Student: What surface of the target does this binder cover?

Tutor: The target is a BolA family transcriptional regulator from Pseudomonadota, and the 64-residue minibinder covers one helical face and the strand beside it. All structures and changes in binding here come from prediction, not measurement.

Student: Here is the target: MTDLSLAQQMHQTLAQRLVPTSLEVLDESAAHAGHAGANGTGFGTHFRVRISSPLFTGKPRVAQHRLVYDSLQEFIDQGVHALAIEVL

And the starting binder, our first reference: SRNYWPVFARDPDGKVYIIFIPKPAKFTEEHHRQMVEMFKEAFGDMTQEEAEEFAREMMEAMEQ

What does the binder swap F43I do?

Tutor: It is predicted to be severely damaging. In the reference, F43 reaches from a loop to the target's R61, V62 and H65. With isoleucine, no reliable complex emerges, perhaps because a smaller, branched side chain cannot cover that patch.

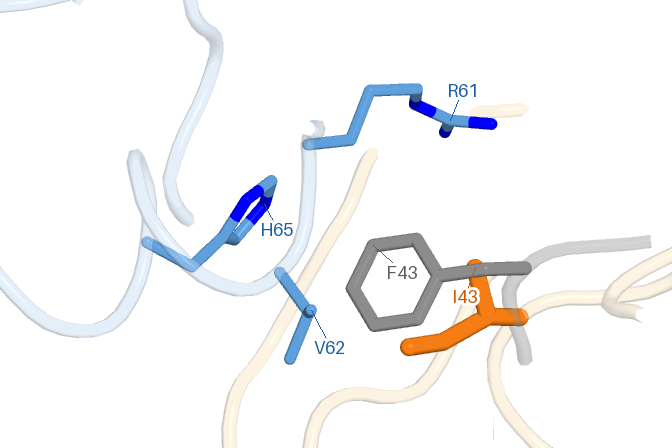
F43I is overlaid on the reference by target R61, V62 and H65, with the old side chain gray, the new orange and target residues blue. In every panel, a dashed line is a polar contact in that particular model; some don't hold up in repeat predictions, and the text doesn't count them.

Student: What about F39Y, in the binder's first helix?

Tutor: That is predicted to be tolerated, without a gain, so the reference stays. Either ring rests against the target's V62, and the added hydroxyl seems to matter little.

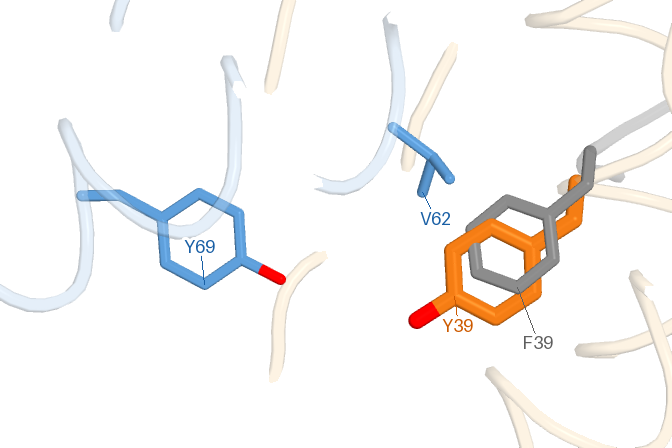
F39Y is shown with target V62 and Y69.

Student: And V16P, F20L and H32F together?

Tutor: Predicted affinity is far lower, and the binder's placement becomes uncertain. In its second strand, V16 originally touches target H65, while F20 lies against target Y69, I76 and L83 and shares a backbone hydrogen bond with H81. The binder's own H32 has no steady contact. Proline could disrupt the strand, but this design cannot separate the swaps.

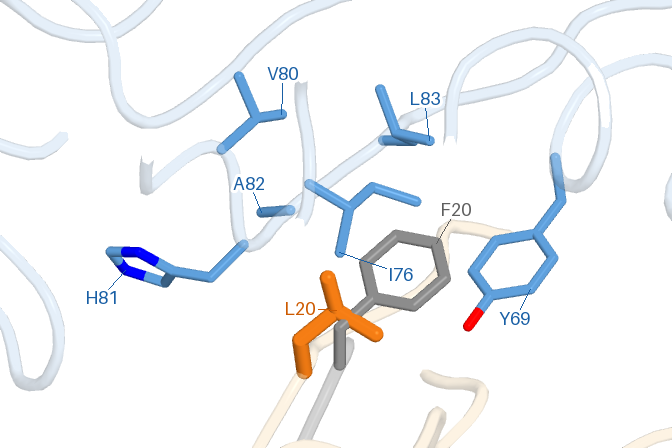
F20L appears among target Y69, I76, H81 and L83.

Student: How does I18W, in that same strand, fare?

Tutor: It is predicted to be damaging. Tryptophan keeps isoleucine's contact with target Y69 and backbone hydrogen bond with L83, and adds packing against L83 and I85. Other contacts appear too, but binder F8 leaves target Y69, and binder K15 loses its salt bridge to target E86. The bulk may displace its neighbours, so added contacts need not mean a better fit.

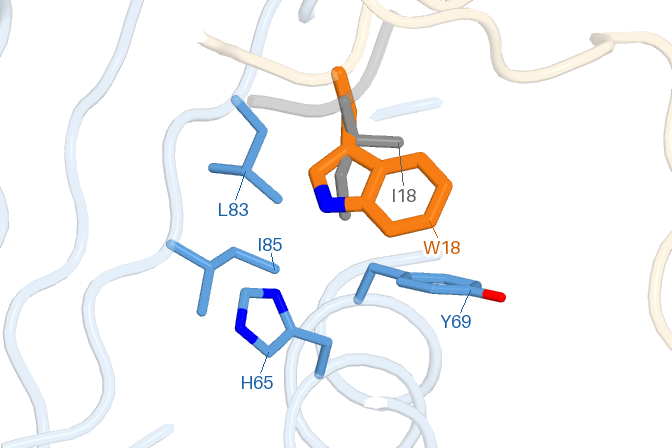
I18W is shown with target H65, Y69, L83 and I85.

Student: What does F20L do alone?

Tutor: Predicted affinity falls sharply, with no dependable binding arrangement. Leucine is hydrophobic, but apparently cannot replace the ring among target Y69, I76 and L83. This swap alone could account for the earlier triple's result.

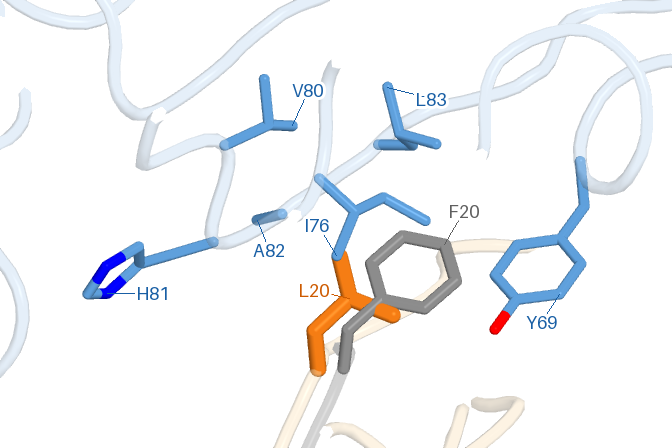
F20L is drawn beside target Y69, I76 and L83.

Student: And F39M?

Tutor: Predicted affinity is about unchanged. Methionine touches target V62 as phenylalanine does, suggesting that this contact needs no aromatic ring.

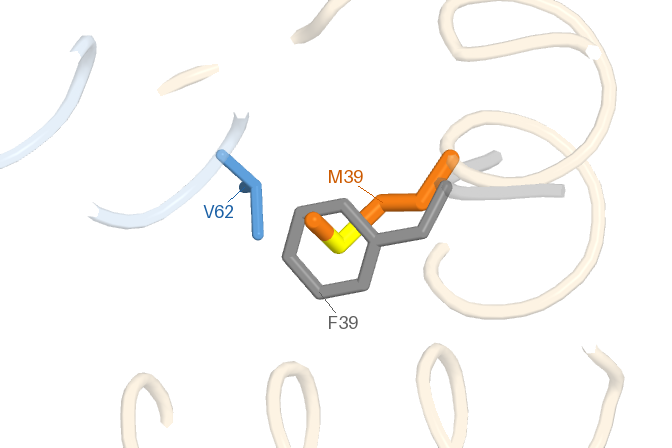
F39M is shown beside target V62.

Student: What happens with P6I, F8W and F43Y?

Tutor: The combination is predicted to be highly damaging. P6 and F8, in the binder's first strand, normally meet target Y69, and F43 covers the patch around target V62. With both areas altered, the binder cannot be placed reliably, and no single swap can be blamed.

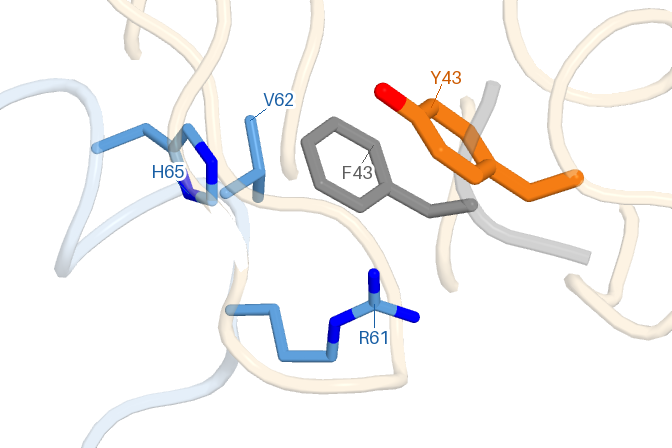
F43Y is overlaid on the reference near target R61, V62 and H65.

Student: How about F39W?

Tutor: Predicted affinity is lower. Tryptophan still reaches target V62, but binder F8 loses touch with target Y69. Since tyrosine and methionine are tolerated, the larger double ring probably crowds the surrounding packing.

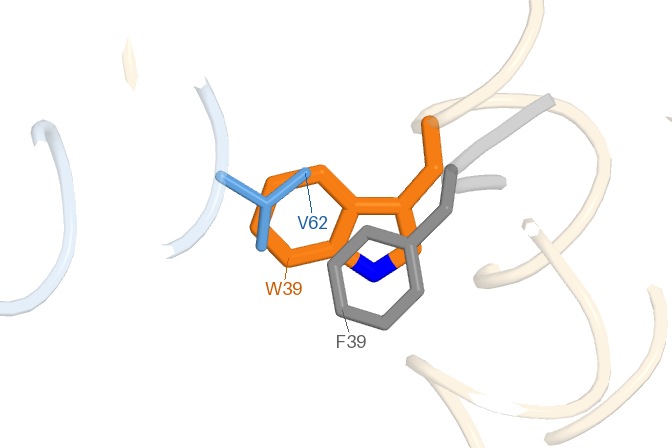
F39W is drawn next to target V62.

Student: What does F20D give?

Tutor: Much lower predicted affinity, and no trustworthy complex. Aspartate would bring a charge where the ring meets target Y69, I76 and L83, and burying an unpaired charge is usually costly.

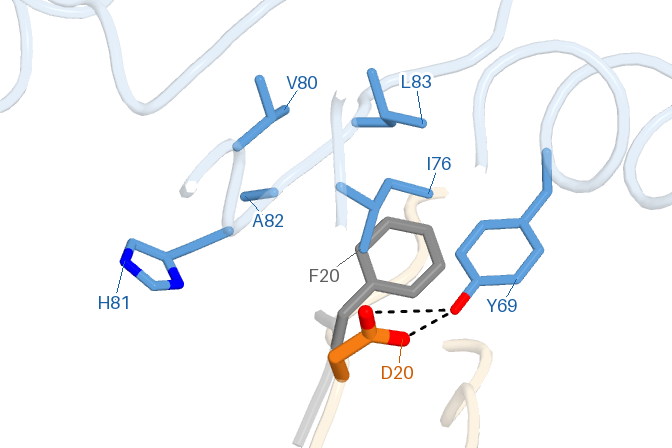
F20D appears with target Y69, I76, H81 and L83.

Student: And F20G?

Tutor: That too is predicted to be severely damaging, leaving the binding geometry unresolved. Glycine could in principle keep the backbone bond to target H81, but it offers no side chain for packing and may loosen the strand.

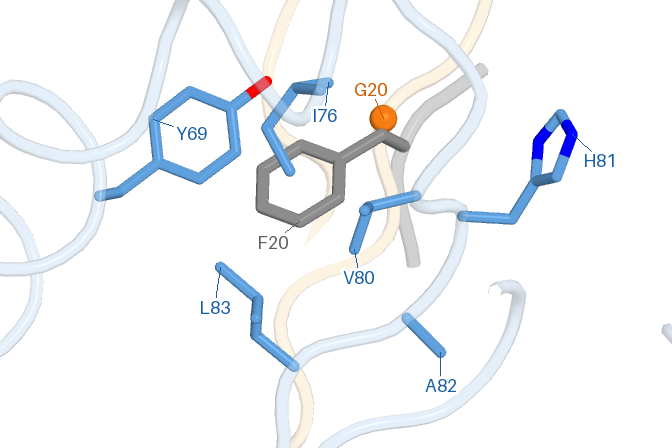
F20G is shown among target Y69, I76, H81 and L83.

Student: What about reversing a charge with R2E?

Tutor: It is predicted to be tolerated. The binder's loop residue R2 forms a salt bridge with target D70 and touches Q73, but also lies near the positive R66. Glutamate only grazes target D77, while binder S1 gains a backbone hydrogen bond to target Q73. The losses and gains may cancel.

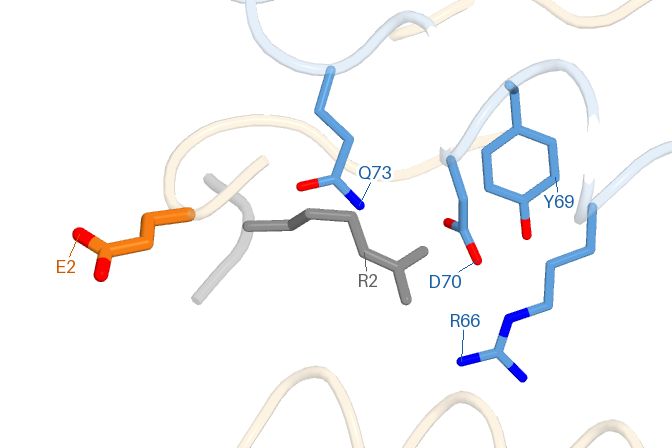
R2E is drawn with target R66, Y69, D70 and Q73.

Student: How does the design with F8I, I18T and E57H do?

Tutor: Its predicted affinity is far lower, with no convincing docked position. Binder F8 and I18 both meet target Y69 in the reference, whereas E57, in the second helix, only brushes target R66. Poorer packing around Y69 is plausible, though no swap is isolated.

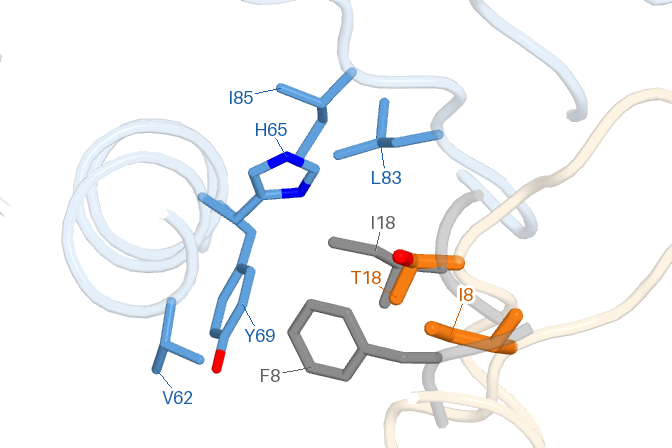
I18T and F8I are shown with target V62, H65, Y69, L83 and I85.

Student: And F8W, I18K and F20L?

Tutor: They are predicted to be very damaging, and the complex is again uncertain. All three positions normally contact target Y69. F20L has this effect by itself, so we learn little about the others.

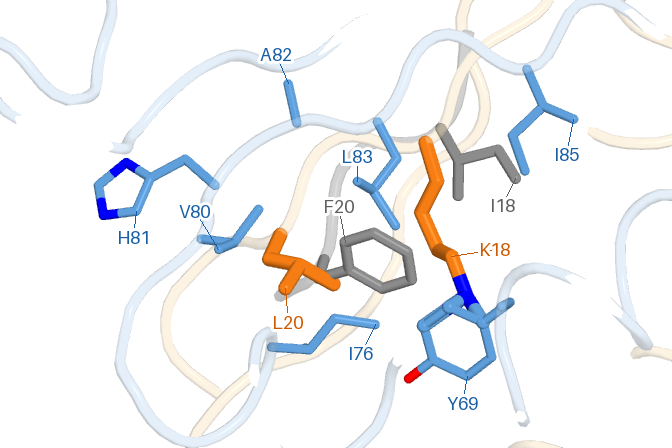
F20L and I18K appear with target Y69, I76, L83 and I85.

Student: What about N3K, A9G and M38Q?

Tutor: Predicted affinity is higher, and this design replaces the start as the reference. Loop position 3 only skims target D77 before and after, while positions 9 and 38, in the first strand and first helix, make no steady contact. Elsewhere, binder D11 gains a salt bridge to target R48, and binder Y4 and Y17 pick up target D77 and A82, respectively. Binder K15 loses its salt bridge to target E86. The binder may settle differently, but the credit belongs to the set.

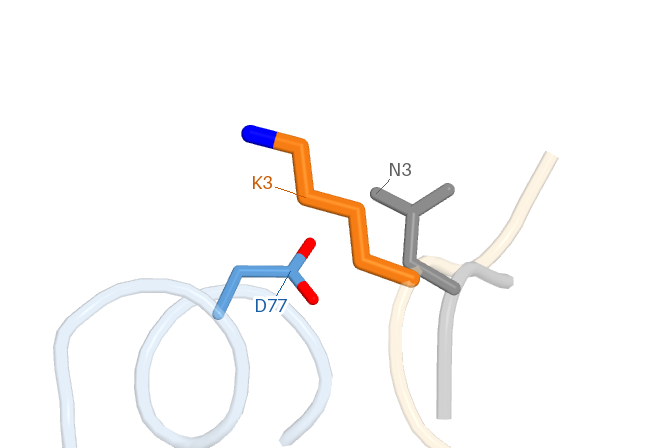
N3K is shown beside target D77.

Student: On that new reference, what does K15H do?

Tutor: It is predicted to be tolerated, with no advantage, so K15 stays. At this second-strand position, both lysine and histidine lie against target E86.

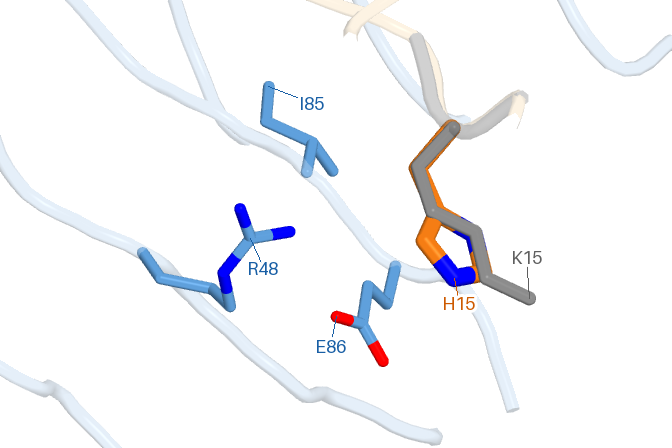
K15H is drawn with target R48, I85 and E86.

Student: And I19Y?

Tutor: Predicted affinity is essentially level, and I19 remains. The contact of this strand position moves from target H81 to A82, while binder Y17 loses target L83. That looks like an even trade.

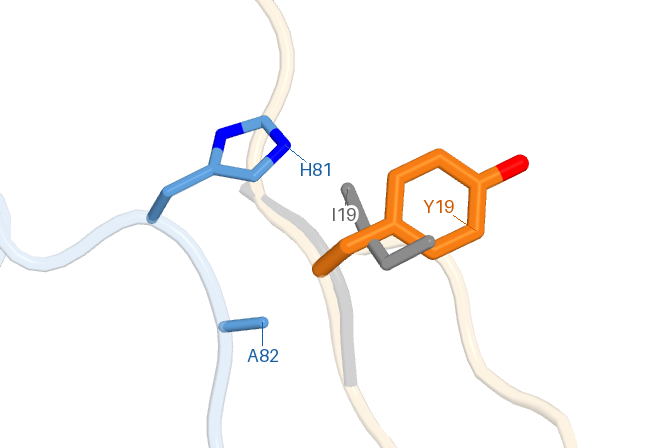
I19Y appears beside target H81 and A82.

Student: What happens with F54H, in the second helix?

Tutor: It is predicted to be advantageous and joins the reference. Histidine keeps phenylalanine's contacts with target P60 and V62, using a smaller, more polar ring. Binder R10 no longer sits near the like-charged target R61, although binder M46 loses target V62 and binder F20 loses a hydrogen bond to target H81. Reduced repulsion might contribute, but the contacts do not settle the cause.

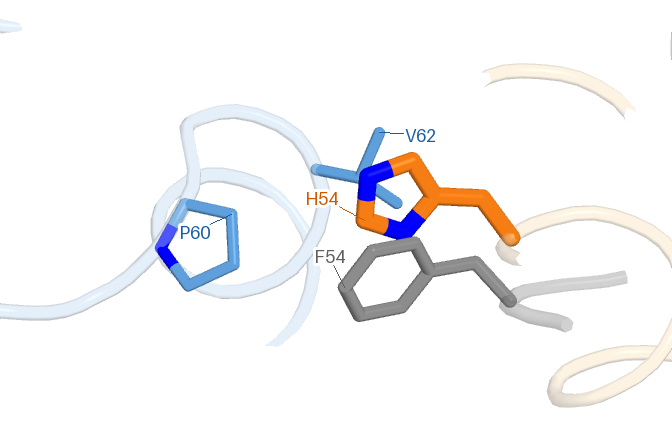
F54H is shown with target P60 and V62.

Student: How about Y17E, in the second strand?

Tutor: Predicted affinity is higher, so this swap is carried forward too. Tyrosine touches target A82, L83 and A84, whereas glutamate keeps only A84. These contacts do not explain the gain.

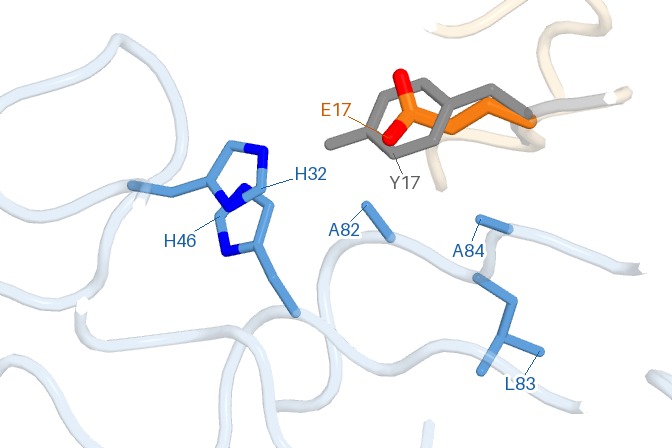
Y17E is drawn with target H32, H46, A82, L83 and A84.

Student: And K15R?

Tutor: It is predicted to be damaging, so the reference keeps lysine. Arginine retains the packing on target E86 and even adds a salt bridge to it, leaving the loss unexplained. A modelled salt bridge is no guarantee of improvement.

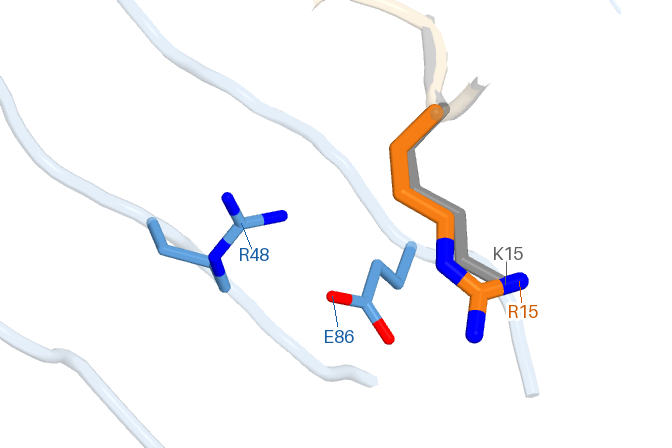
K15R appears beside target R48 and E86.

Student: Which design is best overall?

Tutor: The one carrying N3K, A9G, Y17E, M38Q and F54H. Its predicted affinity is far higher than the start's, and its interface is modelled with confidence.

Its sequence is: SRKYWPVFGRDPDGKVEIIFIPKPAKFTEEHHRQMVEQFKEAFGDMTQEEAEEHAREMMEAMEQ

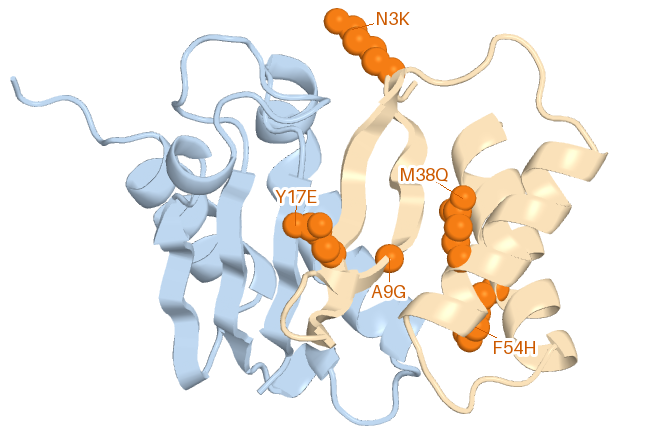
The whole final complex shows the target in pale blue and the binder in pale orange, with side chains that differ from the start as orange spheres.

Student: So what does this target want from a binder?

Tutor: The predictions favor a strand that pairs with the target's own, through backbone hydrogen bonds from binder V16, I18 and F20 to target I85, L83 and H81. Alongside it, the binder's hydrophobic P6, F8, I18 and F20 gather around target Y69. Phenylalanine is favored at binder position 20, where leucine, aspartate and glycine all fare badly, and over isoleucine at 43, facing target R61, V62 and H65.

Around target V62, binder position 39 accepts phenylalanine, tyrosine or methionine, and 54 does better with histidine. Glutamate is preferred to tyrosine at 17, and K3, G9 and Q38 are favored as a group. In the best model, binder R2, D11 and D45 form salt bridges with target D70, R48 and R61, though the first appears dispensable.

The predictions argue against shrinking binder F20 or F43, putting tryptophan at 18 or 39, or using arginine at 15. They favor preserving the central hydrophobic packing and making adjustments around it.